# Substitutions in a minibinder for the SGIP1 MHD domain

The target is the MHD domain of SH3-containing GRB2-like protein 3-interacting protein 1 (SGIP1) from Pongo abelii.

Target sequence: TLPVAAAFTETVNAYFKGADPSKCIVKITGEMVLSFPAGITRHFANNPSPAALTFRVINFSRLEHVLPNPQLLCCDNTQNDANTKEFWVNMPNLMTHLKKVSEQKPQATYYNVDMLKYQVSAQGIQSTPLNLAVNWRCEPSSTDLRIDYKYNTDAMTTAVALNNVQFLVPIDGGVTKLQAVLPPAVRNAEQQRILWKIPDISQKSENGGVGSLLARFQLSEGPSKPSPLVVQFTSEGSTLSGCDIELVGAGYRFSLIKKRFAAGKYLAD

Starting minibinder sequence: MESLEDIIEDLEEEIEEIEERIVNVKELVKYFISNWSPGKSPFGYTNKGLKKQMKRVVKELKKELKELKKELKKLKK

Predicted complex (target, then binder):
Amino acid sequence: TLPVAAAFTETVNAYFKGADPSKCIVKITGEMVLSFPAGITRHFANNPSPAALTFRVINFSRLEHVLPNPQLLCCDNTQNDANTKEFWVNMPNLMTHLKKVSEQKPQATYYNVDMLKYQVSAQGIQSTPLNLAVNWRCEPSSTDLRIDYKYNTDAMTTAVALNNVQFLVPIDGGVTKLQAVLPPAVRNAEQQRILWKIPDISQKSENGGVGSLLARFQLSEGPSKPSPLVVQFTSEGSTLSGCDIELVGAGYRFSLIKKRFAAGKYLAD
Amino acid sequence: MESLEDIIEDLEEEIEEIEERIVNVKELVKYFISNWSPGKSPFGYTNKGLKKQMKRVVKELKKELKELKKELKKLKK
Repeated sequence: TLPVAAAFTETVNAYFKGADPSKCIVKITGEMVLSFPAGITRHFANNPSPAALTFRVINFSRLEHVLPNPQLLCCDNTQNDANTKEFWVNMPNLMTHLKKVSEQKPQATYYNVDMLKYQVSAQGIQSTPLNLAVNWRCEPSSTDLRIDYKYNTDAMTTAVALNNVQFLVPIDGGVTKLQAVLPPAVRNAEQQRILWKIPDISQKSENGGVGSLLARFQLSEGPSKPSPLVVQFTSEGSTLSGCDIELVGAGYRFSLIKKRFAAGKYLAD
Repeated sequence: MESLEDIIEDLEEEIEEIEERIVNVKELVKYFISNWSPGKSPFGYTNKGLKKQMKRVVKELKKELKELKKELKKLKK
């Protein structure tokens, strides 16, 4: 059997307004990619009638606006849609594509081929893996800020840590001094920004991943006008969609199914 | 060229800055306890949690302050 890898990569975009969870706006997008080892092009050259590559996407009903690769994927439009969807690959087109890519990138060890792009249904704050609430106190000579956060396993298929979490806060009004900060943060004085870095947030974190970030800024030309703060994180080993994939028939095997998600535009004000 | 007097002055300024930071951290936490109680946070984060975080930060600042005051005392001998 020929090894193939699959990867689901999802991006969560969110906006949190103040401390009002009903105003959370969420958009989750994703893609599924198949990866073929470079040796597959020699195999196809030596076996011009290869086995059909057919796969089934599980938990398909949570996906919206699904865009299968029109040059490579086929499906039966008369098939009843339960929670799965079966696709088969146009093998001549795949073989042609892989031959072309192998000539362009002869030193590559794998060739990635985009198969699906999709959106994931979301229900506001219930669908965001890190929930945020913000409170600003803006005065002429100072600005106080509190950011509360909550790790949210209900947004995830499998509970995984959020890695390399960063809170980037732009502050206007002529910041002259960081008068207080909890926990410690990095200040970028040239760009009038403060950055909190948290290596991991998970269920094992203090208070189950619920916490606060506070700061007091001294200003020369206040009051400041709050701008959206930006949060970044990555995570491995889970999806927000719950999607999975399995092969149908013989000829191929999955050597790896990788699942990951990350913050995209992840804002609060 | 930095003289001994310049080094002492820099250290005294750093000590004053840390003392000011301790005051501001306490005032900031007091403000948010009074003006954004746990009942207004959608996540249930409590005043006890915030006070604990403040105590940790103040403890670290006081540790740094103690080290700087020790260094200043050594330089003034």

All structures here are computed rather than measured, so every effect on binding is a prediction.

## Arginine 56 to methionine

In the starting design, our first baseline, Arg56 on the binder's second helix forms a salt bridge with Glu206 in a target loop. Introduced into this binder, arginine 56 to methionine is predicted to be neutral for binding.

Met56 makes no lasting contact with the target. The bridge may be dispensable because the binder's Lys52 also pairs with Glu206. The baseline keeps arginine.

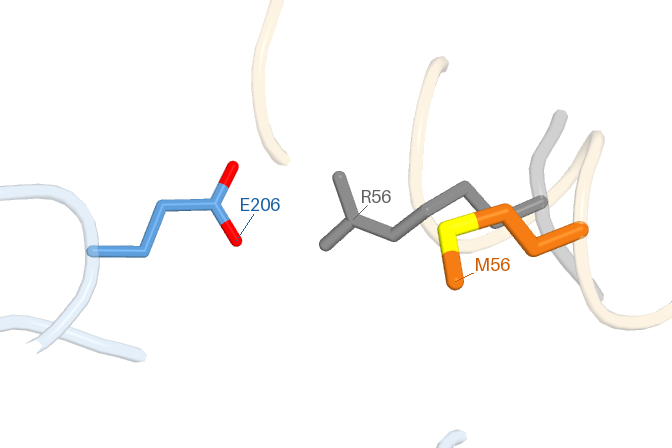
Arginine 56 to methionine beside target Glu206, with the old side chain in gray, the new one in orange and the target in blue. Dashes in these pictures mark polar contacts in a single prediction; the discussion ignores those that don't recur across predictions.

## Asparagine 24 to glutamate

Asn24, on the binder's first helix, lies against target Gln179 and Arg216 and hydrogen bonds to the arginine. If you change asparagine 24 to glutamate, predicted binding goes down.

Glu24 only grazes target Gln179 and Ala180 and does not pair with Arg216. Binder Val25 also loses target Leu182, although binder Leu28 gains Ala180. A longer, charged side chain may fit poorly here, between the binder's own Glu20 and Glu27. Asparagine stays.

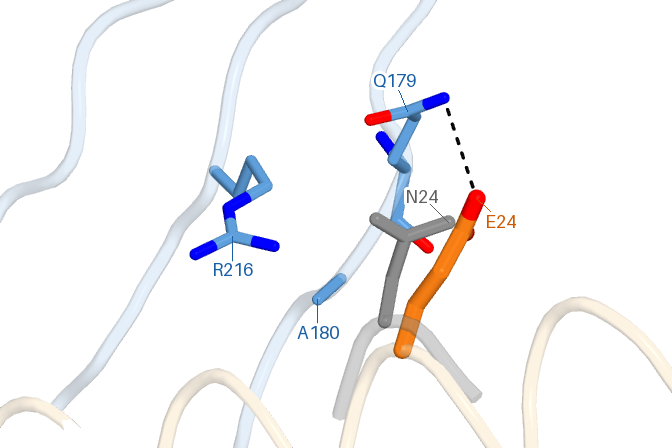
Asparagine 24 to glutamate, with target Gln179, Ala180 and Arg216.

## Phenylalanine 43 to leucine and methionine 54 to glutamate

Phe43, in the binder's loop, covers target Asn131, Leu132, Ala133, Asp148, Tyr149 and Lys150. Met54, on the second helix, just brushes target Leu182. Relative to the baseline, the variant with leucine 43 and glutamate 54 is predicted to bind better.

Leu43 covers the same patch, Glu54 remains marginal, and binder Trp36 loses contact with target Asp148. These contacts do not explain the gain, and neither substitution can be credited alone. Both enter the new baseline.

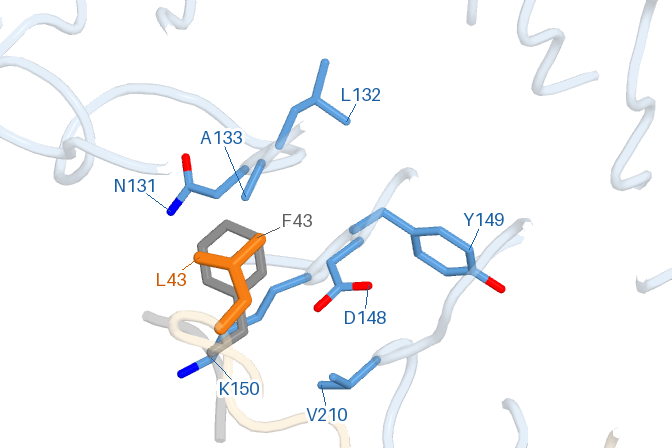
Phenylalanine 43 to leucine, with target Asn131 to Ala133, Asp148 to Lys150, and Val210.

## Glutamate 27 to glutamine and leucine 28 to glutamate

On the binder's first helix, Glu27 forms a salt bridge with target Arg216, while Leu28 nestles against Asp144, Leu214, Ala215 and Arg216. Predicted binding strength for the variant with glutamine 27 and glutamate 28 seems far lower than for the baseline.

No reliable bound arrangement emerges. Glutamine cannot form the salt bridge, and glutamate would bring a negative charge to a partly hydrophobic site beside target Asp144. Either could contribute, and both are discarded.

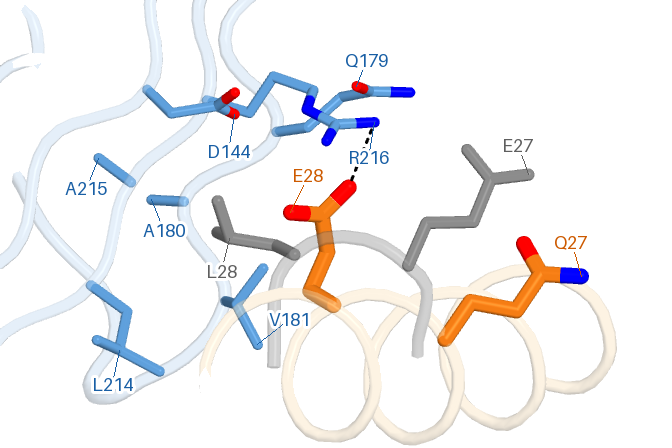
Glutamate 27 to glutamine and leucine 28 to glutamate, with nearby target residues including Asp144, Leu214 and Arg216.

## Leucine 28 to tryptophan

The binder's Leu28, seated against target Asp144 and Leu214 to Arg216, now changes alone. Introducing tryptophan here is a large setback for predicted binding.

The modeled binder again has no dependable placement. Tryptophan is hydrophobic too, so the likely problem is size: its rigid double ring may not fit between the helix and the target's strands. Leucine is retained.

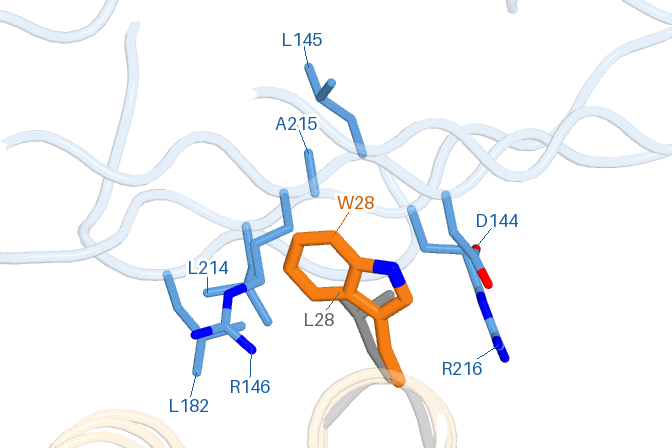
Leucine 28 to tryptophan, laid onto the baseline's pose, with target residues including Asp144, Arg146, Leu214 and Arg216.

## Tyrosine 45 to proline

Tyr45 in the binder's loop rests on target Val210, Gly211 and Ser212. If you change tyrosine 45 to proline, predicted binding stays about where it was.

Pro45 keeps Gly211 and Ser212 but not Val210. Binder Pro42 also loses target Ala19, and binder Leu43 loses Asp148 and Tyr149. The aromatic ring appears inessential, perhaps because proline's stiffening of the loop offsets the lost contacts. The baseline is unchanged.

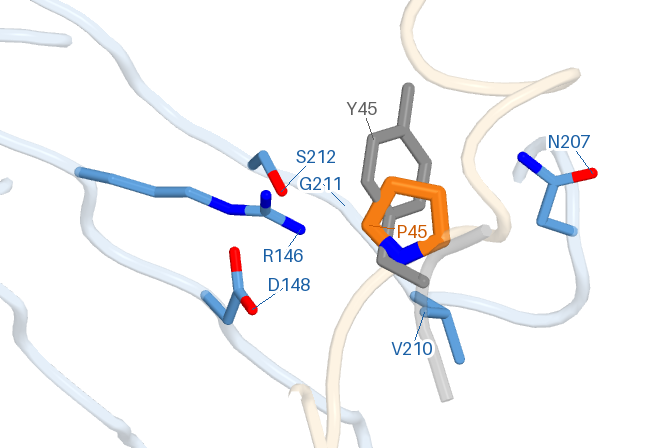
Tyrosine 45 to proline, with target residues including Val210, Gly211 and Ser212.

## Valine 25 to isoleucine and glutamate 54 to aspartate

Val25 on the binder's first helix contacts target Ala180 and Leu182, and binder Glu54 skims Leu182. Relative to the baseline, the variant with isoleucine 25 and aspartate 54 is expected to bind worse.

Both new residues keep their predecessors' contacts, and binder Trp36 regains target Asp148. However, binder Lys52 loses its salt bridge with Glu206, and binder Gln53 its hydrogen bond to the Ser212 backbone. Extra bulk at position 25 may nudge the second helix away, though this pair alone cannot show that. Neither is kept.

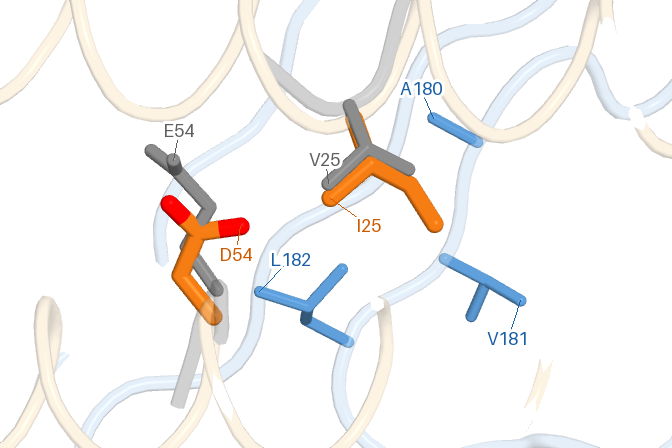
Valine 25 to isoleucine and glutamate 54 to aspartate, with target Ala180, Val181 and Leu182.

## Glutamate 17 to glycine and valine 25 to leucine

On the binder's first helix, Glu17 only just reaches target Lys177, while Val25 meets Ala180 and Leu182. Computed binding strength for the variant with glycine 17 and leucine 25 seems lower than for the baseline.

Gly17 has no persistent target contact, and Leu25 keeps only Leu182. Glycine may destabilize the helix, leucine may be too large, or both. The baseline stands.

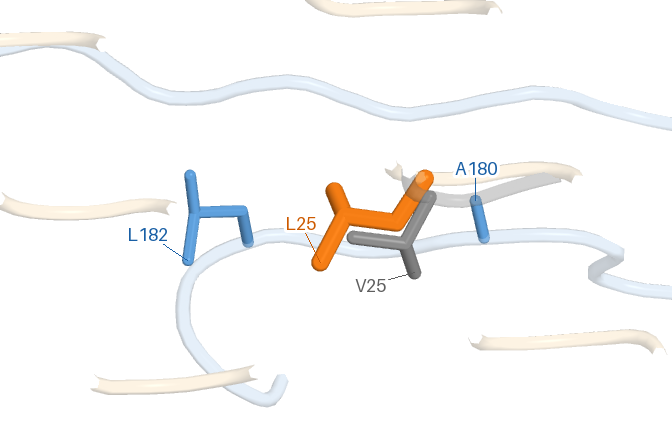
Valine 25 to leucine, with target Ala180 and Leu182.

## Glutamate 54 to aspartate

Binder Glu54, at the fringe of target Leu182, now changes by itself. Introduced alone, glutamate 54 to aspartate is a neutral change for predicted binding.

Asp54 is equally peripheral, and binder Trp36 picks up target Asp148. This tolerance suggests that isoleucine 25, alone or in combination, caused the earlier pair's decline. Glutamate remains.

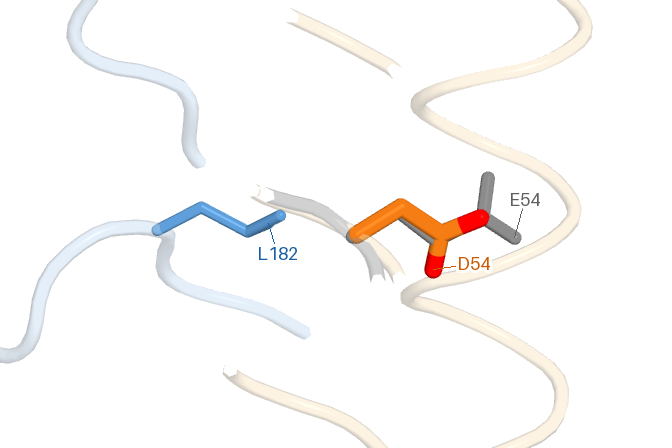
Glutamate 54 to aspartate, with target Leu182.

## Leucine 28 to lysine and glutamine 53 to phenylalanine

Binder Leu28 sits against target Asp144 and Leu214 to Arg216. Gln53, on the second helix, touches target Leu182 and hydrogen bonds to the backbone of Leu182 and Ser212. If you substitute lysine 28 and phenylalanine 53, predicted binding falls sharply.

The model yields no trustworthy complex. Lysine would bury a positive charge near target Arg216, and phenylalanine's side chain cannot make those hydrogen bonds. Their effects cannot be separated, and neither is carried forward.

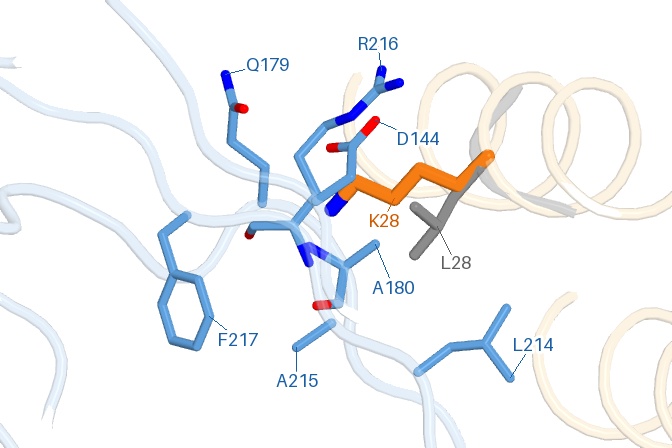
Leucine 28 to lysine, laid onto the baseline's pose, with target residues including Asp144, Leu214 and Arg216.

## Valine 57 to leucine

Val57 on the binder's second helix leans on target Leu182. Relative to the baseline, valine 57 to leucine is predicted to bind about the same.

Leu57 preserves this hydrophobic contact, and binder Trp36 gains target Asp148. There appears to be room for a larger side chain but no reward for it. Valine stays.

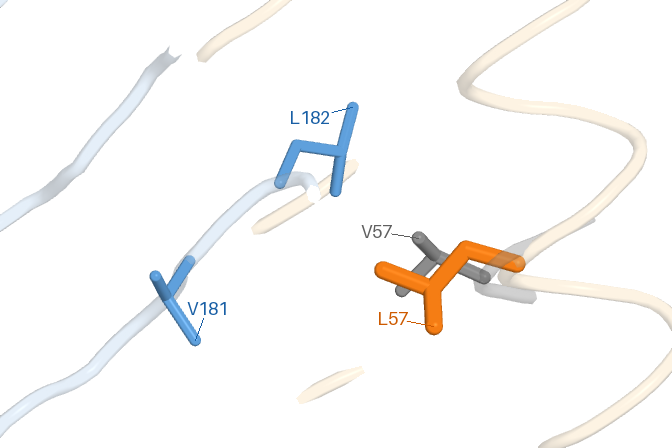
Valine 57 to leucine, with target Val181 and Leu182.

## Valine 25 to serine

Binder Val25, in contact with target Ala180 and Leu182, now changes alone. Predicted binding strength for the serine 25 variant seems higher than for the baseline.

Ser25 touches only Leu182, but binder Phe32 gains a backbone hydrogen bond with target Arg146, and binder Trp36 recovers Asp148. A smaller residue may let the helix settle more favorably, which would fit the declines in the isoleucine and leucine variants. This variant becomes the baseline.

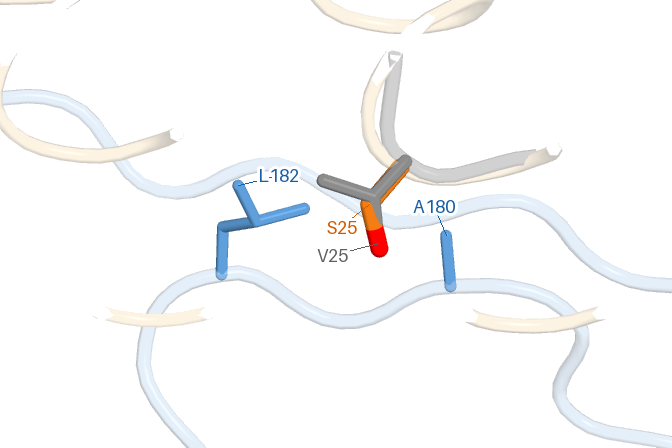
Valine 25 to serine, with target Ala180 and Leu182.

## Asparagine 24 to glycine

Binder Asn24 still contacts target Gln179 and hydrogen bonds to Arg216. Introduced into this baseline, asparagine 24 to glycine is expected to be neutral for binding.

Gly24 lightly touches target Gln179 and Ala180, and binder Leu28 gains Ala180. The hydrogen bonds from binder Phe32 to target Arg146 and from binder Gln53 to Leu182 disappear. Since glycine also gives up Arg216, glutamate's earlier penalty more likely reflects its size or charge, although the baselines differ. Asparagine is kept.

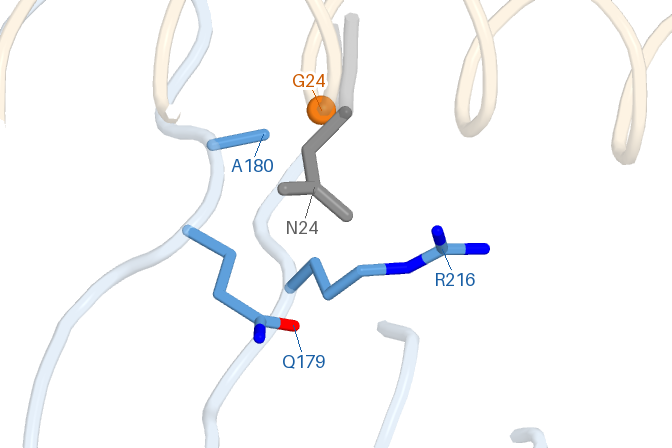
Asparagine 24 to glycine, with target Gln179, Ala180 and Arg216.

## Leucine 28 to alanine

Binder Leu28 fills the site formed by target Asp144 and Leu214 to Arg216. If you change leucine 28 to alanine, modeled binding goes down.

Ala28 keeps Leu214 but otherwise faces Ala180, Val181 and Leu182. Binder Arg21 reaches target Pro184, Asn24 forms a backbone hydrogen bond with Val181, and Tyr31 hydrogen bonds to Asp144. Meanwhile, binder Glu20 loses its salt bridge with Lys177, and Asn24 loses Arg216. Alanine is probably too small to hold the helix in place, so leucine remains.

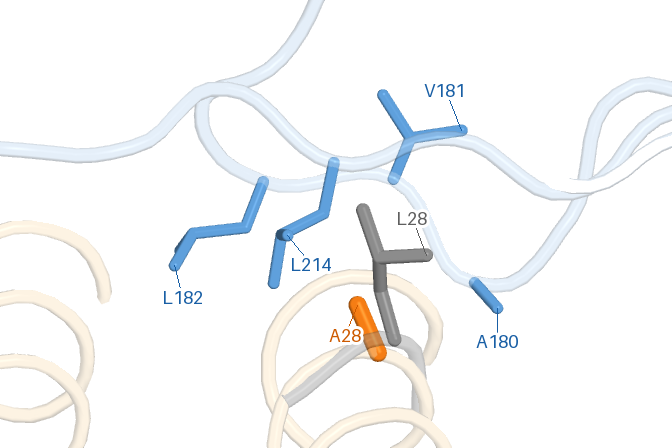
Leucine 28 to alanine, with the old binder laid onto the new pose beside target Ala180, Val181, Leu182 and Leu214.

## Leucine 28 to alanine and tyrosine 31 to histidine

Binder Leu28 occupies its site beside target Leu214, and Tyr31, a helical turn along, rests on target Arg137. Relative to the baseline, the variant with alanine 28 and histidine 31 is predicted to bind worse.

The binder shifts. Ala28 again meets target Ala180 to Leu182 and Leu214, while His31 hydrogen bonds to Asp144 and Arg216. Binder Asn24 and Ser25 form backbone hydrogen bonds with Val181, but the links from Glu20 to Lys177 and from Asn24 to Gln179 and Arg216 are lost. The new polar contacts apparently cannot replace leucine's packing. Neither substitution is adopted.

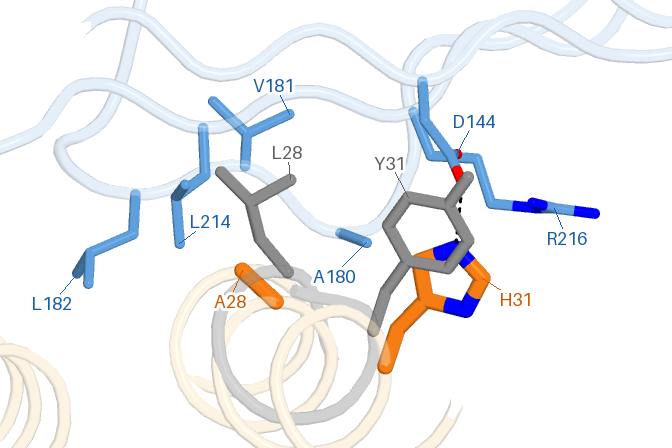
Leucine 28 to alanine and tyrosine 31 to histidine, with the old binder laid onto the new pose beside target residues including Asp144, Leu214 and Arg216.

## The final design

The best design carries valine 25 to serine, phenylalanine 43 to leucine and methionine 54 to glutamate. It is predicted to bind far better than the starting design, and its interface is modeled with confidence.

Final minibinder sequence: MESLEDIIEDLEEEIEEIEERIVNSKELVKYFISNWSPGKSPLGYTNKGLKKQEKRVVKELKKELKELKKELKKLKK

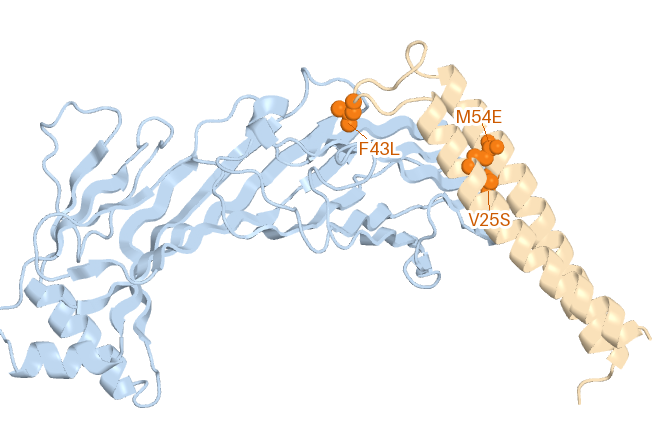
The final complex, with the target in pale blue, the binder in pale orange and side chains that differ from the start as orange spheres.

## What this target wants from a binder

The predictions favor a medium-sized hydrophobic side chain at binder position 28, against target Leu214 and its neighbors. Tryptophan and alanine both do worse than leucine, as do the paired variants that put a charge there. Position 25 favors small serine over bulkier hydrophobic residues, and position 24 accepts asparagine or glycine but not glutamate.

Binder Phe32 and Trp36 spread aromatic side chains over the target strands around Asn135 and Arg146, though neither is varied. Leu43 covers the neighboring patch and is favored together with Glu54. Polar contacts come from binder Glu20 to target Lys177, Glu27 to Arg216, Ser41 to Asp148, Lys52 to Glu206 and Gln53 to the target backbone. These are sensible to preserve, although none is tested in isolation.

Binder positions 45, 54, 56 and 57 each tolerate a substitution with little predicted effect. Above all, the predictions favor preserving the fit at position 28 and avoiding added bulk at position 25.